# Fitting a minibinder to a STAS domain surface

A binder for this site had to cover exposed hydrophobic side chains while accommodating the charged residues around them. Burying nonpolar surface is generally favorable, but taking water from a charge is costly unless a partner replaces it. The target was a STAS domain-containing protein from Paraburkholderia, and the binder was a 64-residue, three-helix miniprotein. However plausible, the structures and binding effects described here were computed, not measured.

Target sequence: MAHRDVLSTTLEHRGDALVVTLAGRLDSSVAEKFHQMLRDAIVPTVRRLVIDFNGLDYINSAGLRIVLMVGKQIHGAEGRVIFVGLHGIVEEVFGTCGFLIIFDTAPSLEAALGAP

Starting binder: MSKKDRERRRLLAEAMLDVDAEEFISFLNGEFKFTNEDDFEKFVQQLKKAVKLAKKIMAEEEED

Predicted structure:
């Protein structure tokens, strides 16, 4: 029986957007796997990275580092990183660390994707 | 401080305790494209404060 991760990650390409849906905890135990999944999915046609945090209840420094690294990659290609569903301690961490200064938020996945 | 507030502060500190601010800042130098030059400086100041806060909270927990 394979070990089960404390993080559930779903990836979906929608046009030039990559939608990353998270549930559980993003910490040191899963950070490298999460990073590799994103590196494999962020192909040159991805112009918008949307991360849905509605299901995420925890993040630590390892997770923050991955978000920053992929954010740099997307911004370097003149793309956008947009967070939706930040709440609880995860929202407080992002605000306290200054991530909301350098990345965007949206009130919903639909808003992040630009559809009415 | 309520028990809920103390738990919240501990979780915040744990999330940020091992953040290497100089490493994070170095990732952004050069090629991270900011809309506003002030955003880099604001991020740097905020990140440094967050790391100091995390260390302070953890030091308070150890004294109990």
């Amino acid at each position: 029986m394979a070990h089960r991760d404390v993080l559930s990650t779903t990836l979906e390409h929608r046009g030039d957007a990559l939608v990353v849906t998270l549930a559980g905890r993003l910490d040191s135990s899963v950070a490298e796997k999460f990073h590799q999944m994103l590196r494999d999915a962020i192909v040159p046609t991805v112009r918008r990275l949307v991360i849905d945090f509605n299901g995420l209840d925890y993040i630590n420094s390892a997770g923050l580092r991955i978000v920053l690294m992929v954010g740099k990659q997307i911004h370097g290609a003149e793309g956008r990183v947009i967070f939706v569903g930040l709440h609880g301690i995860v929202e407080e961490v992002f605000g306290t660390c200054g991530f909301l200064i350098i990345f965007d938020t949206a009130p919903s996945l639909e808003a992040a994707l630009g559809a009415p | 401080m309520s028990k809920k507030d103390r738990e919240r502060r501990r979780l915040l500190a744990e999330a940020m305790l091992d953040v290497d601010a100089e490493e994070f800042i170095s990732f952004l130098n050069g090629e991270f494209k900011f809309t506003n030059e002030d955003d880099f400086e604001k991020f740097v100041q905020q990140l440094k404060k967050a790391v100091k806060l995390a260390k302070k909270i953890m030091a308070e927990e150890e004294e109990d």

In the starting model, the binder's first helix lay against target Ile89, Glu92 and Val93, its second covered Arg65 and Leu68, and its third reached from Thr96 to Ile102. Each mutant was compared with the parent sequence, meaning the best design up to that point.

## Ala15Met/Val19Thr/Gln46Ser

The predicted outcome of Ala15Met/Val19Thr/Gln46Ser was a large loss of binding. In the parent, Ala15 shared a backbone hydrogen bond with target Ser61, Val19 rested against that serine, and Gln46 hydrogen-bonded to the backbone of target Thr96. The mutant could not be placed reliably. Methionine may have crowded the closely approaching backbones.

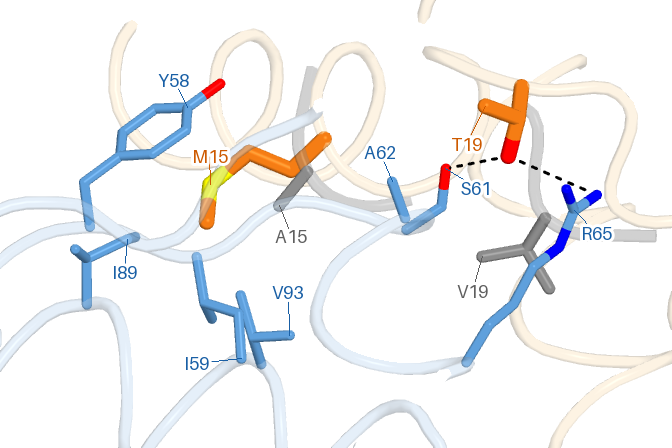
Ala15Met/Val19Thr near target Tyr58, Ser61 and Val93, with old side chains gray, new ones orange and target residues blue. Each close-up shows one of several predicted models, with close polar atoms joined by dashes; the text follows the consensus of the predictions, so the two can differ.

## Asp18Met/Leu28Ala

For modelled binding, Asp18Met/Leu28Ala was strongly unfavorable. Binder Asp18 had only grazed target Ser61, whereas Leu28, on the second helix, lay against target Leu68. No dependable complex emerged, but alanine was perhaps too short to cover that hydrophobic patch.

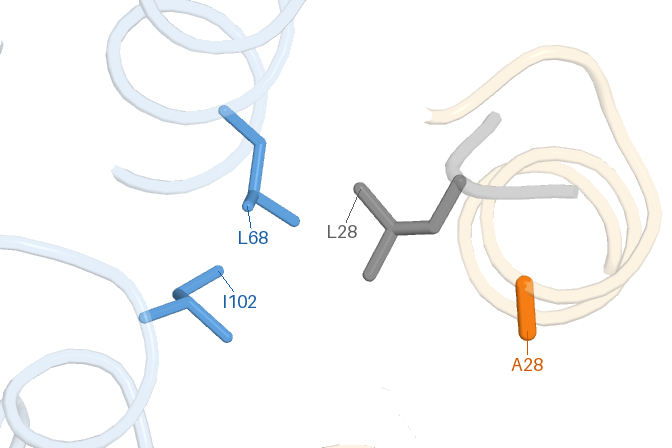
Leu28Ala beside target Leu68 and Ile102.

## Phe24Arg/Leu47Met

With Phe24Arg/Leu47Met in place, the binder was predicted to fall far short of the parent sequence. Its Phe24 had nestled among target Leu64, Arg65, Leu68 and Phe99, while Leu47 met target Cys97. The mutant's placement was uncertain, though a positive charge would probably suit neither the nonpolar residues nor the neighboring arginine.

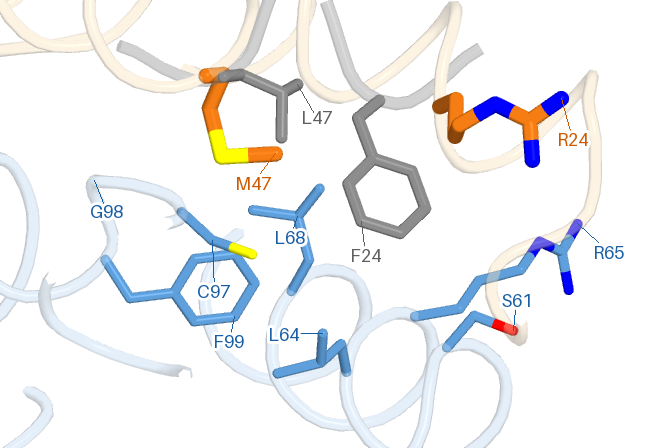
Phe24Arg/Leu47Met laid onto the parent's pose, near target Leu64, Arg65, Cys97 and Phe99.

## Leu12Tyr/Gln46Ile

Carrying Leu12Tyr/Gln46Ile, the binder was expected to bind much less readily. Its Leu12 had fitted against target Ile89, Glu92 and Val93. Tyrosine may have been too bulky there, and isoleucine could not reproduce glutamine's side-chain hydrogen bond, but no trustworthy structure supported either explanation.

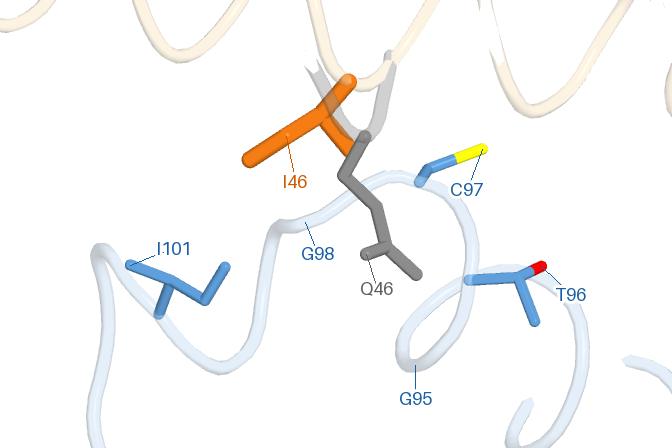
Gln46Ile near target Thr96, Gly98 and Ile101.

## Met16Ala/Asp18Lys

When Met16Ala/Asp18Lys was applied, computed binding went down sharply, leaving no convincing bound arrangement. Binder Met16 had covered target Thr96 and Cys97 from the first helix. Trimming it to a methyl group plausibly left a gap, although the charge reversal at binder position 18 could also have mattered.

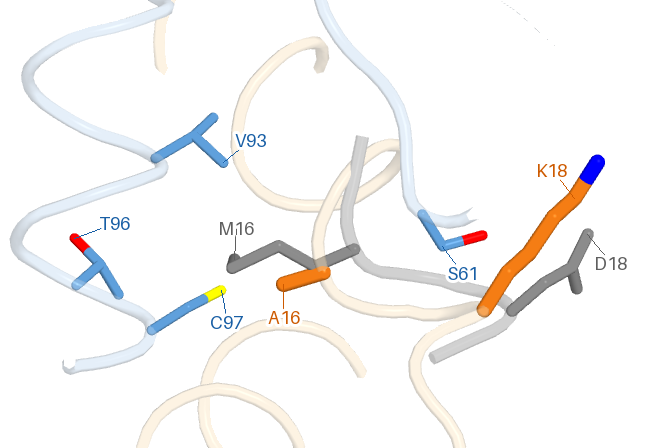
Met16Ala/Asp18Lys near target Ser61, Thr96 and Cys97.

## Arg8Gln/Asp18Val

Arg8Gln/Asp18Val was predicted to weaken binding. The salt bridge from binder Arg8 to target Glu92 became a hydrogen bond from neutral glutamine. Binder Val18 gained contact with target Ser61 and a backbone hydrogen bond to Arg65, but binder Phe24 lost target Leu64 and Phe99. The losses apparently outweighed the gains.

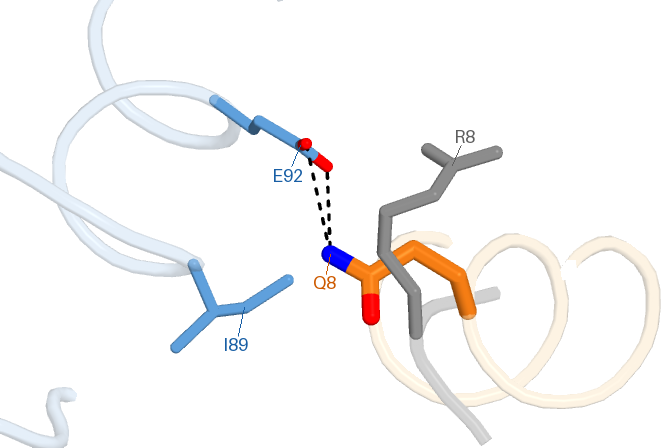
Arg8Gln beside target Ile89 and Glu92.

## Glu31Leu/Asp39Ser/Lys42Phe

The computed result of Glu31Leu/Asp39Ser/Lys42Phe was a severe loss of binding. Binder Glu31 had brushed target Gly76 from a loop, while Asp39 and Lys42, on the third helix, leaned on target Ile101. With three charges removed together and no reliable complex, the cause remained unclear.

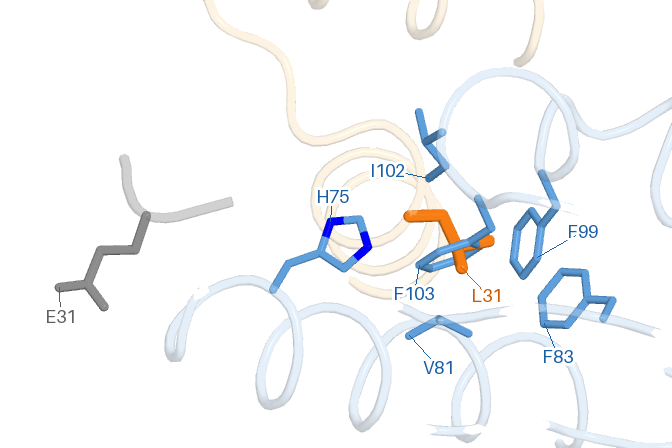
Glu31Leu laid onto the parent's pose, near target His75, Ile102 and Phe103.

## Leu28Val/Lys42Arg

Leu28Val/Lys42Arg was favorable for predicted binding, and this mutant became the parent sequence. Binder Val28 met target Ile102 instead of Leu68, while Arg42 scarcely reached target Ile101. Binder Leu12 gained target Thr96, and Phe27 exchanged its backbone hydrogen bond to target Lys72 for packing. Valine may have let the helix settle while preserving hydrophobic cover, though neither change was tested alone.

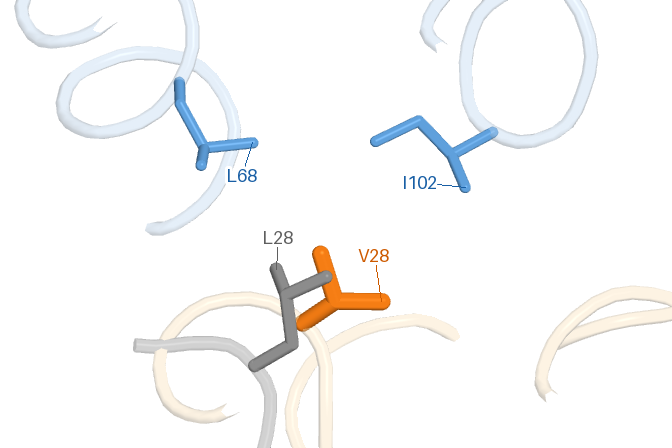
Leu28Val beside target Leu68 and Ile102.

## Val19Thr/Phe24Leu

With Val19Thr/Phe24Leu, the binder greatly underperformed the parent sequence in predicted binding. Its Thr19 made no lasting target contact, and Leu24 retained target Arg65 and Leu68 but missed Leu64 and Phe99. Binder Phe27 and Val28 also lost contacts. Hydrophobicity alone seemed insufficient at position 24, where the aromatic ring had reached farther.

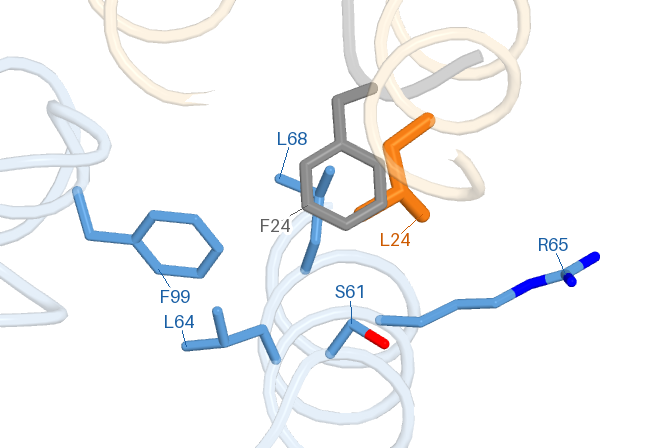
Phe24Leu among target Leu64, Arg65, Leu68 and Phe99.

## Glu31Asn/Gln46Ala

Given Glu31Asn/Gln46Ala, the binder was expected to bind more readily, and both changes were kept. Its Asn31 lay against target Lys72, as glutamate had. In this parent, Gln46 had hydrogen-bonded to the backbone of target Gly95 and touched Thr96, Gly98 and Ile101, whereas alanine only skimmed that surface. These reduced contacts did not explain the gain.

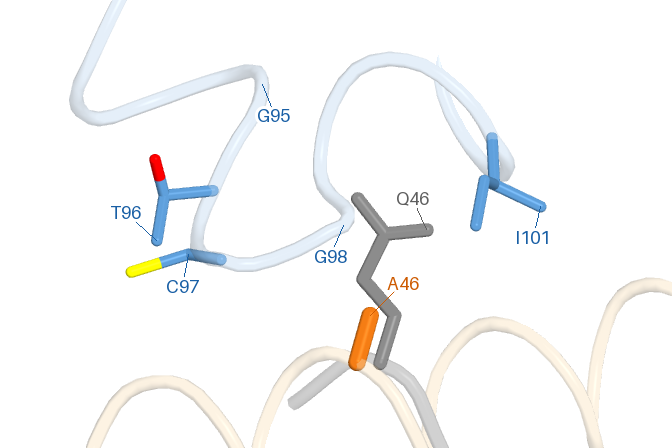
Gln46Ala near target Gly95, Thr96, Gly98 and Ile101.

## Glu14Thr/Ala50Leu

Once Glu14Thr/Ala50Leu was introduced, modelled binding fell steeply. Binder position 14 still just grazed target Tyr58, and Leu50 met target Thr96 and Cys97 as alanine had. However, binder Met16 lost both those partners and Leu47 lost target Cys97, suggesting that the larger side chain displaced its neighbors.

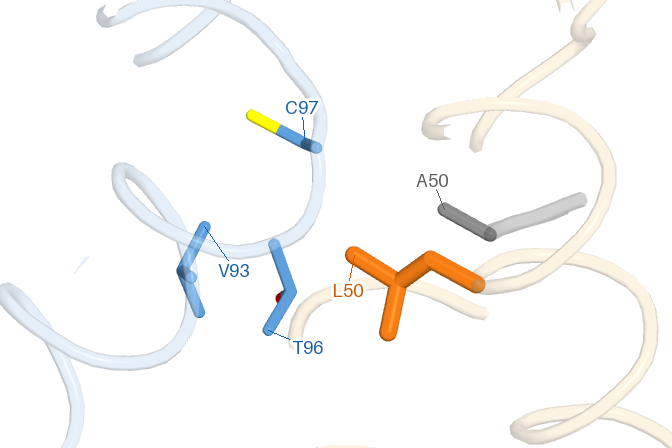
Ala50Leu near target Val93, Thr96 and Cys97.

## Arg8Gln/Phe43Ile

Arg8Gln/Phe43Ile was predicted to weaken binding greatly, and the mutant had no credible placement. Binder Arg8 had paired with target Glu92, while Phe43 spanned target Gly98, Phe99 and Ile102. The earlier Arg8Gln mutant had suffered less, hinting that losing the ring added a cost, although the backgrounds differed.

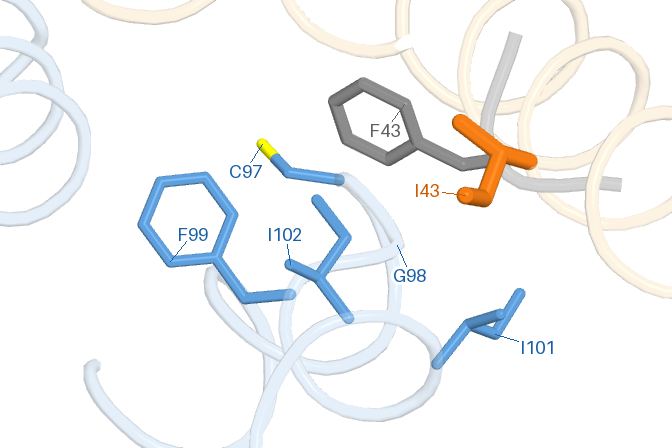
Phe43Ile near target Gly98, Phe99 and Ile102.

## Ala15His/Asn29Arg/Gly30Glu

The outcome of Ala15His/Asn29Arg/Gly30Glu was a large predicted loss of binding. Binder His15 touched target Tyr58, Ile89 and Val93 but lacked alanine's backbone hydrogen bond with Ser61, possibly because its ring held the chains apart. Binder positions 29 and 30 had no persistent target contact before or after, though replacing glycine could have strained their loop.

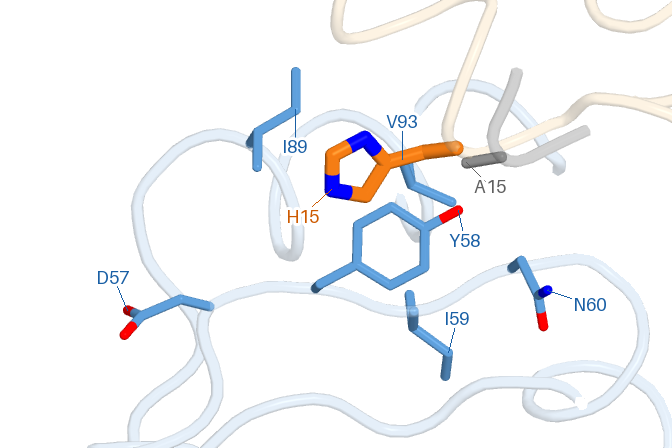
Ala15His near target Tyr58, Ile89 and Val93.

## Leu12Arg/Glu23Gln

Leu12Arg/Glu23Gln was highly unfavorable for computed binding. Binder Arg12 formed a salt bridge with target Glu92 but gave up Val93, while neutralizing binder Glu23 removed its salt bridge to target Arg65. The new ion pair apparently could not repay the loss of the old one and of nonpolar packing.

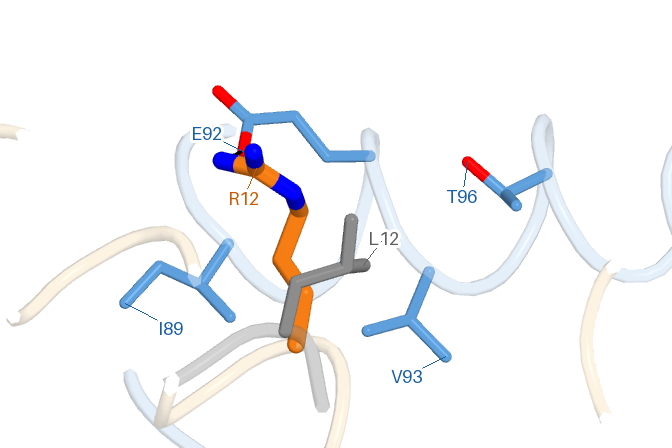
Leu12Arg near target Ile89, Glu92 and Val93.

## Leu11Glu/Met16Ile/Phe27Ile

With Leu11Glu/Met16Ile/Phe27Ile in place, the binder was predicted to outperform the parent sequence, and replaced it. Its Glu11 still touched target Ile89, and Ile16 still covered target Thr96 and Cys97. Binder Ile27 kept target Leu68 and Met69 while trading Arg65 for Lys72. Binder Val28 gained target Leu68, and Lys33 added a backbone hydrogen bond to target His75. The smaller residue at 27 may have eased the fit, but its contribution was not isolated.

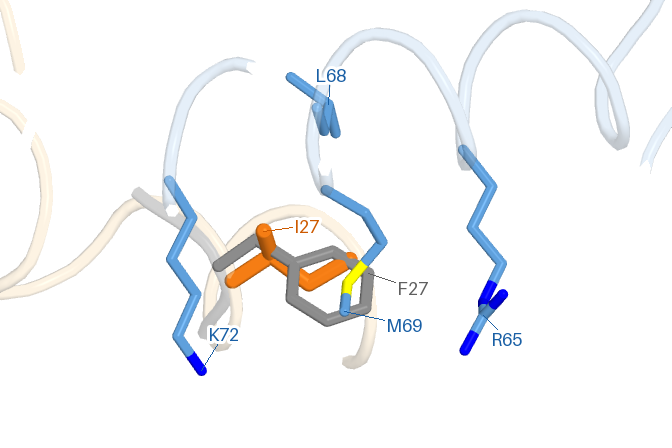
Phe27Ile near target Arg65, Leu68, Met69 and Lys72.

## Ile27Phe/Ala46Leu

Bearing Ile27Phe/Ala46Leu, the binder was expected to bind less readily. Its restored Phe27 lost target Lys72, and Val28 lost target Leu68. Binder Leu46 reached target Gly98 and Ile101, but Ile16 slipped off target Thr96. Extra bulk at either changed position may have disturbed nearby packing.

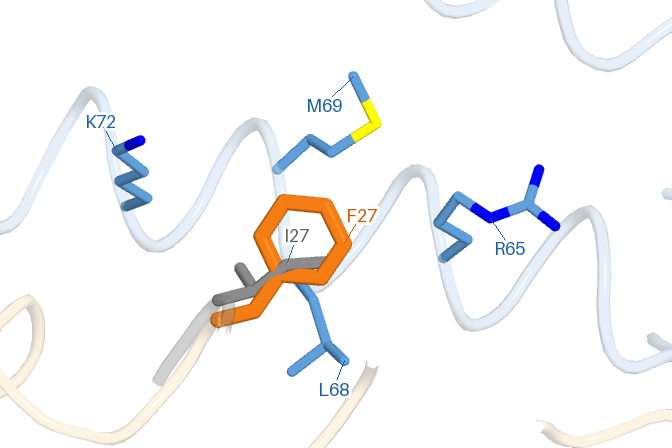
Ile27Phe near target Leu68, Met69 and Lys72.

## What this target wants from a binder

The best design combined Leu28Val/Lys42Arg, Glu31Asn/Gln46Ala and Leu11Glu/Met16Ile/Phe27Ile. Its interface was modelled with confidence, and its predicted binding was far better than the starting binder's.

Final binder: MSKKDRERRRELAEAILDVDAEEFISIVNGNFKFTNEDDFERFVQALKKAVKLAKKIMAEEEED

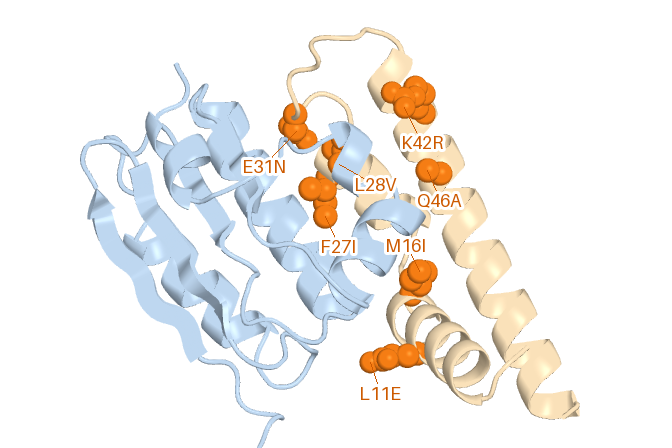
The final complex, with the target pale blue, the binder pale orange and side chains differing from the start as orange spheres.

Because changes always came in groups, preferences at single positions remained inferences. The predictions favored phenylalanines at binder positions 24 and 43, both meeting target Phe99, supported by aliphatic side chains: Leu12 against target Val93, Ile16 over target Thr96 and Cys97, and Ile27 and Val28 around target Leu68. Binder Phe32 and Phe34 covered target Ile102 but were never varied.

Around that core, the predictions favored salt bridges from binder Arg8 to target Glu92 and from binder Glu23 to target Arg65. They also favored alanine at binder positions 15, 46 and 50, with Ala15 keeping its backbone hydrogen bond to target Ser61. They disfavored mutants that enlarged those alanines, neutralized either salt bridge, replaced the central rings, put arginine at 12 or 24, or cut positions 16 or 28 back to alanine.